The target is an EthD domain-containing protein from Brachybacterium endophyticum.

Target sequence: MFPVSMASSVPQAWNASPRSTPWSNTCADSSAFRFRWVRRNPIRIPGAEPMYRMTILYPMPPDPIAFRHHYLEHHIPLAKKMKGLRRWRLHWLDDDPRDPSPWILVADLCTEDQDAMNRMLASPEGAAARADVATFATQPVQFLRGEEQEVDPS

Starting binder sequence: QRRRRASSSADARAALRRALQQLINFIRQILYFAGPDGKISPDDLRQLEKFLRQYLRLARRARQ

Co-folded model of the target and the binder:
């Protein structure tokens, strides 16, 4: 290993009126090691953090009208008691006799992060909401979880 | 009484089957959400108890 006896202590350090001196704390440089100006931390925009999403796929039930009625009139008010939900969207899927849909509804539930999702689902209100699903979704429901990432289409 | 109401007996069995299906559906959720450590939350256990008590009530009524 080459001695970095060089402590290319690339200065890190402290610096000044914000960054008005280019030599101040550079960095890491990989190249320049610590040079950089290069601010190593990503810029954080308030309100732009990725969220954590659980997507629920409900299979087409034997009675779609009854399913929709229970979901809207009973399940939603019950599930609104959960704390931590930042966004909730419903995608009622089209069904065409010539191309039948295997699913009636896709629900997206978003929390701040995975820990918030886990706490919400394990809470008394989360357990009650999940128990209600067991009463009206008679076929296996699919649960998909992960980080939600937005792509700017422009 | 030499003939029980056949309709009432069929209704009792149907209710019992529905309660069992609800119990099975909730157990499937518990397994999905248990995570790698396999722990079951106390609130899920309380909901499971409610389904079990419902099943037992229906089973007792079906014997009467």
């Amino acid at each position: 290993m080459f001695p970095v006896s060089m402590a290319s202590s690339v200065p890190q350090a402290w610096n000044a009126s914000p960054r008005s001196t280019p030599w101040s704390n550079t960095c890491a440089d990989s190249s320049a090691f610590r040079f950089r100006w290069v601010r190593r931390n990503p810029i954080r925009i308030p309100g732009a953090e990725p969220m954590y999403r659980m997507t629920i796929l409900y299979p087409m039930p034997p009675d779609p009208i009854a399913f929709r009625h229970h979901y809207l009139e009973h399940h939603i008010p019950l599930a609104k008691k959960m704390k931590g939900l930042r966004r909730w969207r419903l995608h009622w899927l089209d069904d065409d006799p010539r191309d039948p849909s295997p699913w009636i509804l896709v629900a997206d539930l978003c929390t701040e992060d995975q820990d918030a999702m886990n706490r919400m689902l394990a809470s008394p209100e989360g357990a009650a909401a999940r128990a209600d699903v067991a009463t009206f979704a008679t076929q296996p429901v699919q649960f998909l979880r992960g980080e939600e990432q937005e792509v700017d289409p422009s | 009484q030499r003939r029980r109401r056949a309709s009432s007996s069929a209704d009792a069995r149907a209710a019992l089957r529905r309660a069992l299906q609800q119990l099975i559906n909730f157990i499937r959720q518990i397994l999905y959400f248990a995570g790698p450590d396999g722990k079951i939350s106390p609130d899920d256990l309380r909901q499971l108890e409610k389904f079990l008590r419902q099943y037992l009530r229906l089973a007792r009524r079906a014997r009467q």

All structures and effects on binding described here are computed predictions, presumably sensible but never measured.

## Variant 1

The binder replacements R28M and D44N make the modelled interaction weaker. R28, on the binder's first helix, only grazes target P140, but D44, on the second, forms a salt bridge with target R130. Asparagine lacks the charge for that pairing, a plausible cost, though the variant cannot be placed reliably on the target.

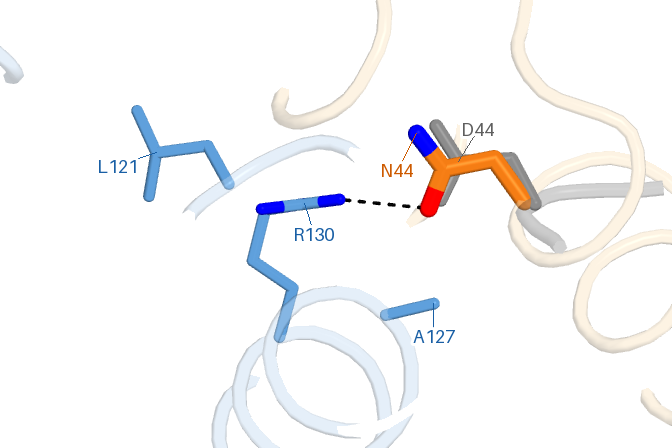
D44N near target L121, A127 and R130, with the old side chain gray, the new one orange and target residues blue. Throughout, dashed lines are the polar contacts of just the one model drawn; the text goes by what most predictions agree on, which may be fewer bonds.

## Variant 2

Y32K with F51W ranks lower than the starting design. Binder Y32 lies against target F143 and hydrogen-bonds to its backbone, while binder F51 rests on target A131 and T135. Lysine gives up a ring and tryptophan may crowd the target helix, but there is no dependable pose to check either idea.

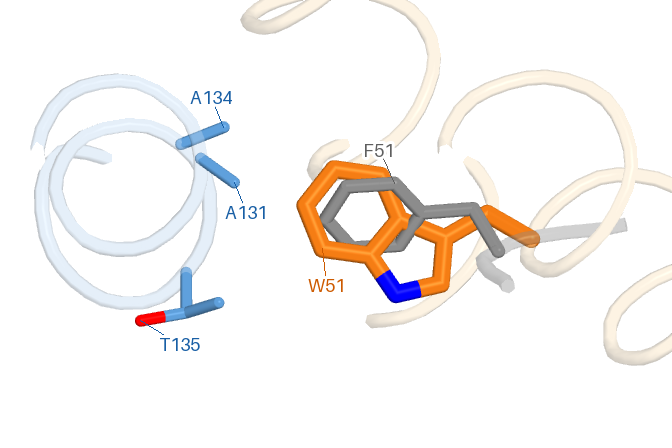
F51W beside target A131, A134 and T135.

## Variant 3

With R28S and I30L, the modelled interaction gets much stronger, and this becomes the running best. Serine settles against target P140, which arginine only brushed, so a short side chain may fit better there. Binder position 30 has no consistent target contact before or after, though it could contribute through helix packing. The gain comes despite binder Y32 losing its hydrogen bond to target F143.

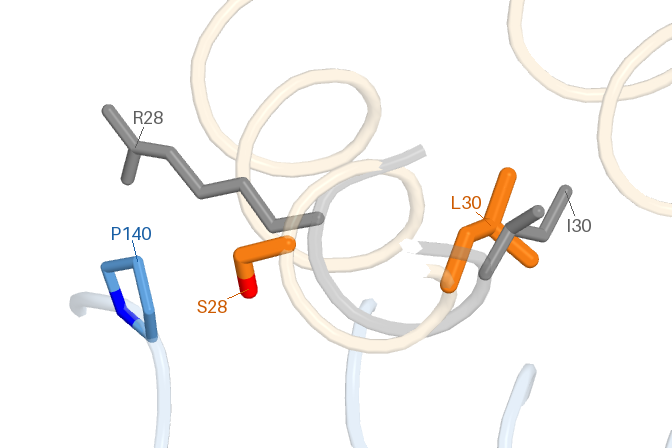
R28S and I30L, shown with target P140.

## Variant 4

Q29F and Q47P are predicted to be very damaging, and leave the binder's placement uncertain. Binder Q29 hydrogen-bonds to the backbone of target R130, which a phenylalanine side chain cannot do. Binder Q47 lies against target A127 and A131, and proline there probably disturbs the second helix.

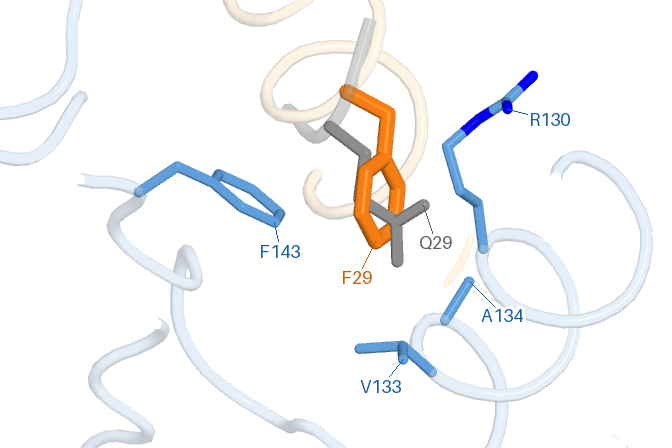
Q29F among target R130, V133, A134 and F143.

## Variant 5

Combining F26M with S41D is expected to hurt badly. Binder F26 covers target R130, A131 and A134, whereas S41 sits in a binder loop without lasting target contact. Trading a rigid ring for flexible methionine is the likelier culprit, although no trustworthy pose confirms it.

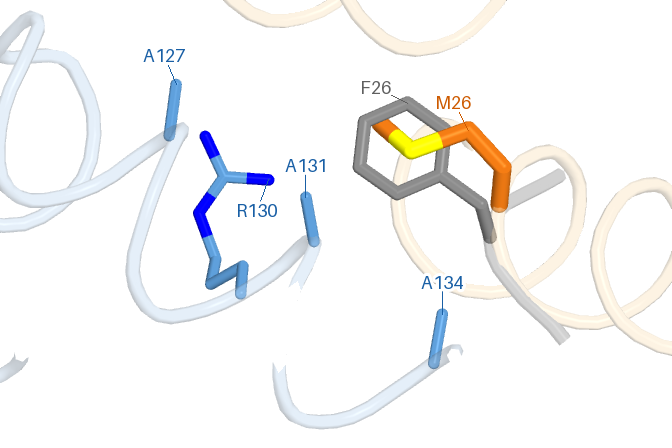
F26M near target R130, A131 and A134, with the variant laid onto the earlier design's pose.

## Variant 6

F26Y plus Q47L ranks far below the running best. Leucine keeps glutamine's contacts with target A127 and A131. Tyrosine stays on target A131 and A134 but leaves R130, and binder N25 loses touch with target Q139. The added hydroxyl may suit this alanine-rich surface poorly, but such modest contact changes do not fully explain the drop.

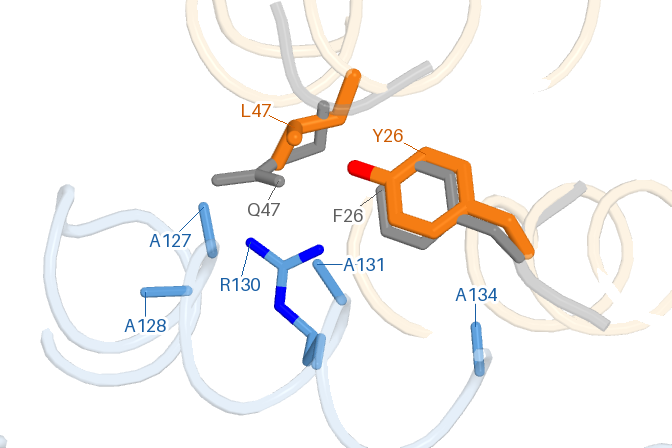
F26Y and Q47L against target A127, R130, A131 and A134.

## Variant 7

After F33W and Q47K, the modelled interaction is much weaker, with no reliable pose. Binder F33 nestles among target M54, L121, R130 and F143, a largely hydrophobic site where tryptophan may be too large. Lysine also brings positive charge to a position facing target alanines.

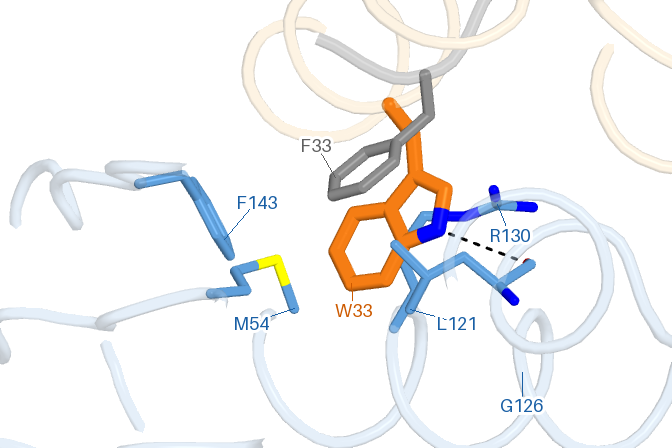
F33W among target M54, L121, R130 and F143.

## Variant 8

Q29A together with F33I ranks far lower. Both original binder residues touch target R130 and F143. Shrinking them at once, and removing the glutamine's hydrogen bond, may leave that patch undersupported in this design, although the new contacts cannot be established.

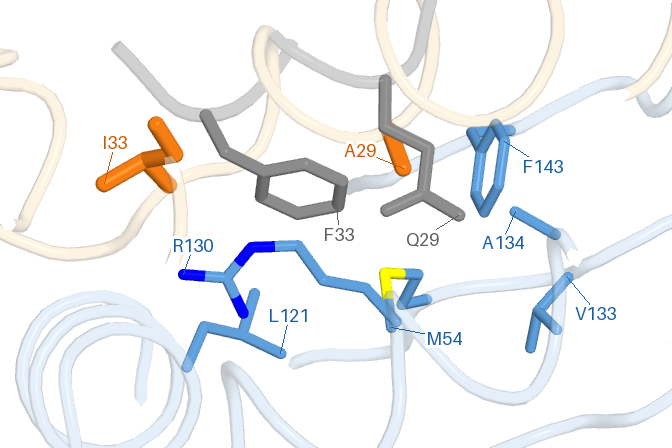
F33I and Q29A near target M54, L121, R130 and F143.

## Variant 9

Q21N, S28T and Q47I are expected to hurt considerably. The shorter asparagine hardly reaches target T138, on which glutamine rested, while threonine and isoleucine keep their predecessors' partners. Binder N25 and F26 also lose contact with target Q139 and R130, respectively, so several small losses may add up.

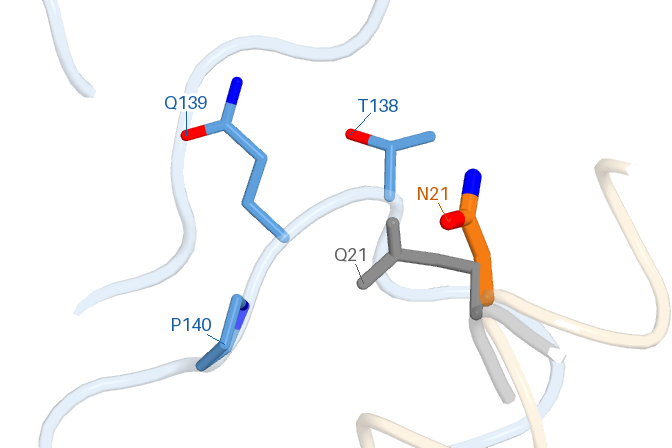
Q21N beside target T138, Q139 and P140.

## Variant 10

The pair N25H and F51Q is predicted to be highly damaging, and no convincing pose emerges. Binder N25 hydrogen-bonds to the backbone of target A134 and A137, where a helix gives way to a loop, and histidine may not reproduce that geometry. Glutamine at binder position 51 puts a polar group where a ring covered target A131, A134 and T135.

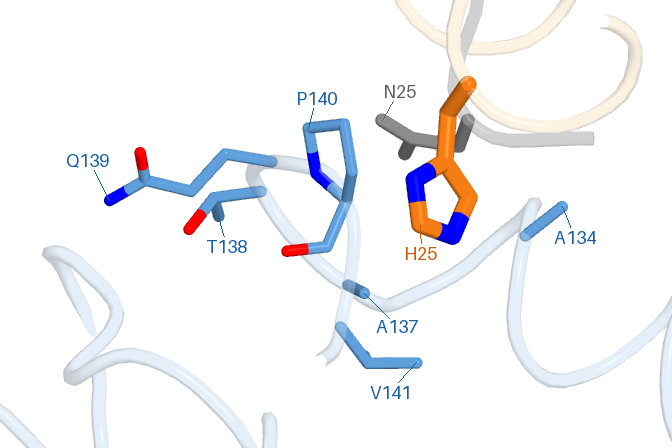
N25H near target A134, A137, Q139 and P140, with the variant laid onto the earlier design's pose.

## Variant 11

F26V, Y32N and Q47Y greatly weaken the modelled interaction. Tyrosine reaches target A128 as well as A127 and A131, and binder N32 trades packing on target F143 for a backbone hydrogen bond to R145. Valine, however, only skims target A134, and binder N25 and S28 lose contacts with the target loop. Losing the F26 ring is a reasonable suspect, but is not tested alone.

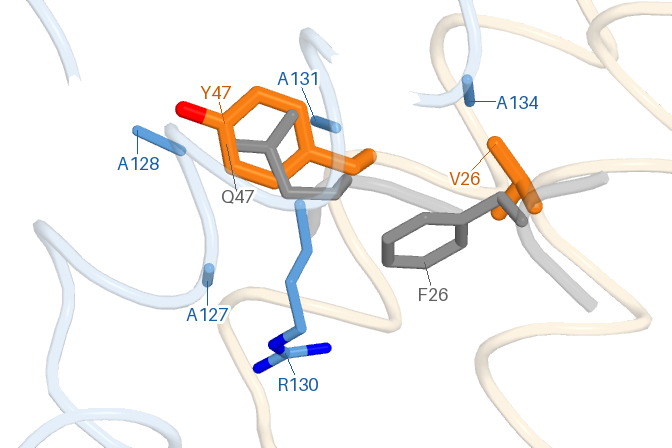
Q47Y and F26V facing target A127, A128, A131 and A134.

## Variant 12

The variant carrying N25L and D43M ranks much lower. Methionine touches target P124 just as aspartate did. Leucine still lies against target A134 and A137 but cannot make asparagine's hydrogen bonds. Binder Q21, F26 and S28 all lose contacts too, suggesting that those bonds help seat the first helix.

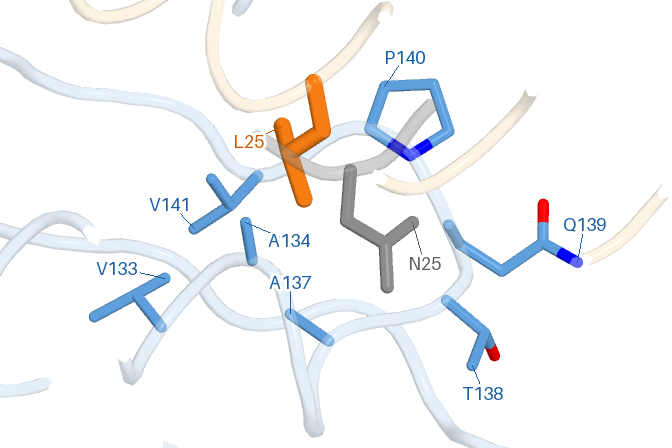
N25L beside target A134, A137 and V141.

## Variant 13

R5G, Y32Q and F33I are predicted to be advantageous, and all three pass into the running best. Binder Q32 keeps contact with target F143 and adds hydrogen bonds to the backbone of V141 and F143. Its amide can both donate and accept, which suits exposed backbone at the start of a strand. This may offset the smaller reach of isoleucine, which keeps target R130 and F143 but loses M54 and L121. Binder position 5 makes no consistent target contact, and no replacement can be credited alone.

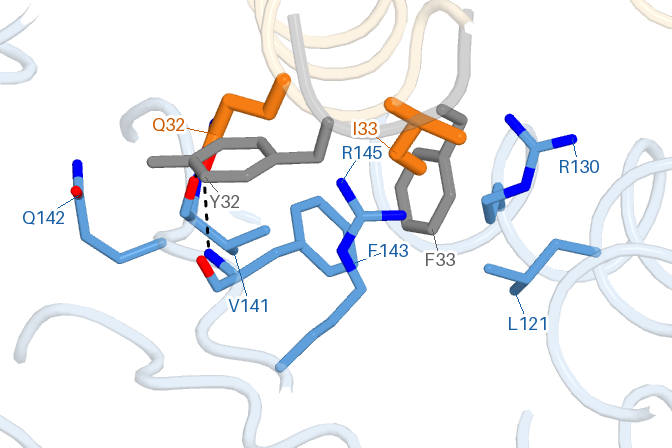
F33I and Y32Q near target R130, V141 and F143, with the old binder laid onto the new pose.

## Variant 14

With Q22L and D44E, the design ranks far beneath the new running best. Glutamate preserves the salt bridge to target R130 and adds packing against it. Leucine stays on target T135 but loses the hydrogen bond to its backbone, although binder R18 gains one there. The lost glutamine bond or the longer acid may be costly, but the contacts leave this unsettled.

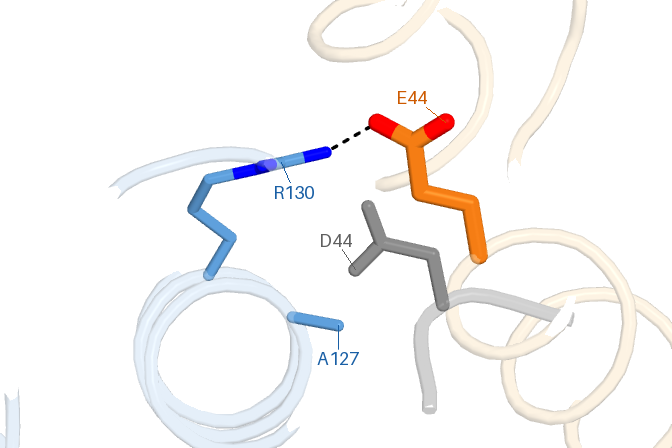
D44E beside target A127 and R130.

## Variant 15

Q47F and L52I are expected to help, and both join the running best. Phenylalanine spreads across target A127, A128 and A131, whose small methyl groups offer a good surface for a ring, while binder F26 slips off target R130. Tyrosine reached the same alanines in variant 11, where its hydroxyl or the accompanying replacements may have outweighed any benefit. Binder position 52 has no lasting target contact, though an indirect effect is possible.

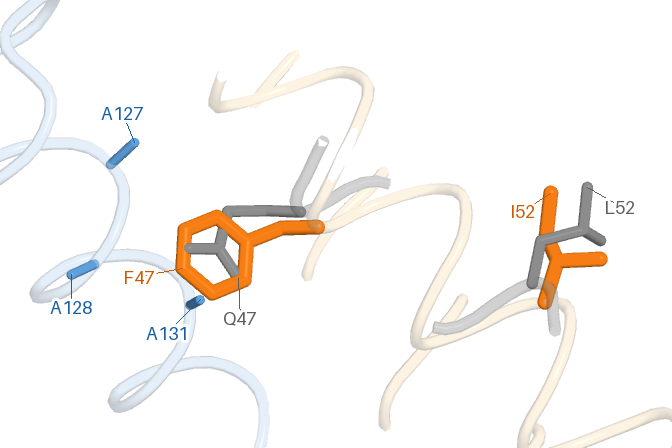
Q47F and L52I, shown with target A127, A128 and A131.

## Variant 16

Q29A with D43A is predicted to be tolerated, ranking about level, so the running best stays. Binder A29 loses glutamine's hold on target R130 but still touches F143, and binder A43 still meets target P124. Binder F26 and D44 gain contacts with target R130 and A127, respectively, perhaps compensating. Q29A and F33I fared badly together in variant 8, so context matters: the hydrogen bonds from binder Q32 may now make Q29 dispensable.

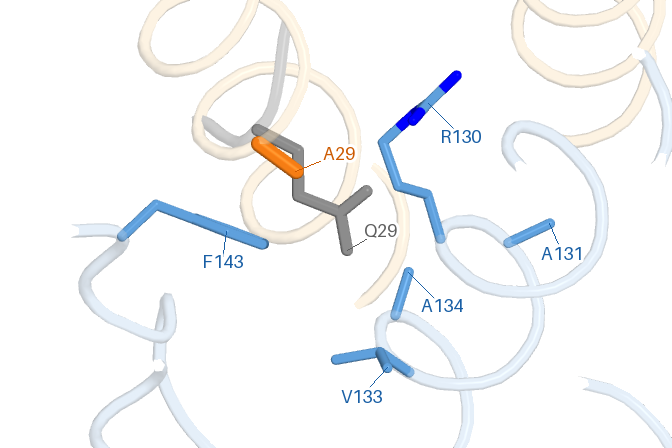
Q29A near target R130, A134 and F143.

## What the target wants

The best design overall is variant 15, which ranks far above the start and carries R5G, R28S, I30L, Y32Q, F33I, Q47F and L52I.

Final binder sequence: QRRRGASSSADARAALRRALQQLINFISQLLQIAGPDGKISPDDLRFLEKFIRQYLRLARRARQ

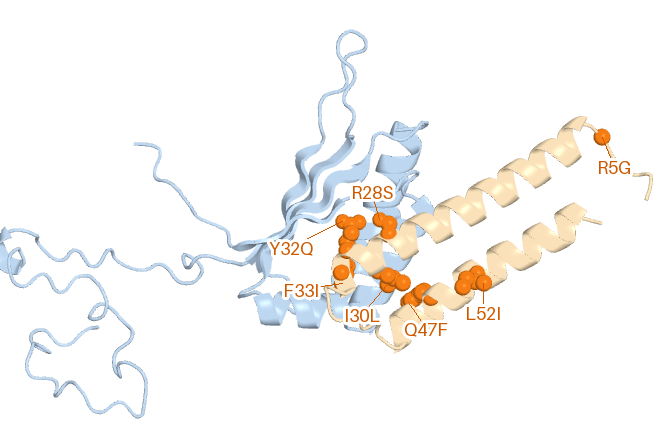
The final complex, with the target pale blue, the binder pale orange and side chains that differ from the start as orange spheres.

The predictions favor amide side chains on the binder's first helix that hydrogen-bond to target backbone: Q22 to T135, N25 to A134 and A137, and Q32 to V141 and F143. They also favor phenylalanines at binder positions 26, 47 and 51 over the target's alanine-rich helix. Around these, binder D44 pairs with target R130, Q21 reaches target T138, a small S28 fits against target P140, and a hydrophobic I33 meets target L121, R130 and F143. In this setting, binder positions 29 and 43 accept alanine.

The predictions argue against removing the amides at binder positions 22 and 25, replacing F26, F51 or D44, enlarging position 29 or 33, and putting proline or lysine at 47. Each of these warnings rests on combined replacements, so the blame on any single one remains an inference.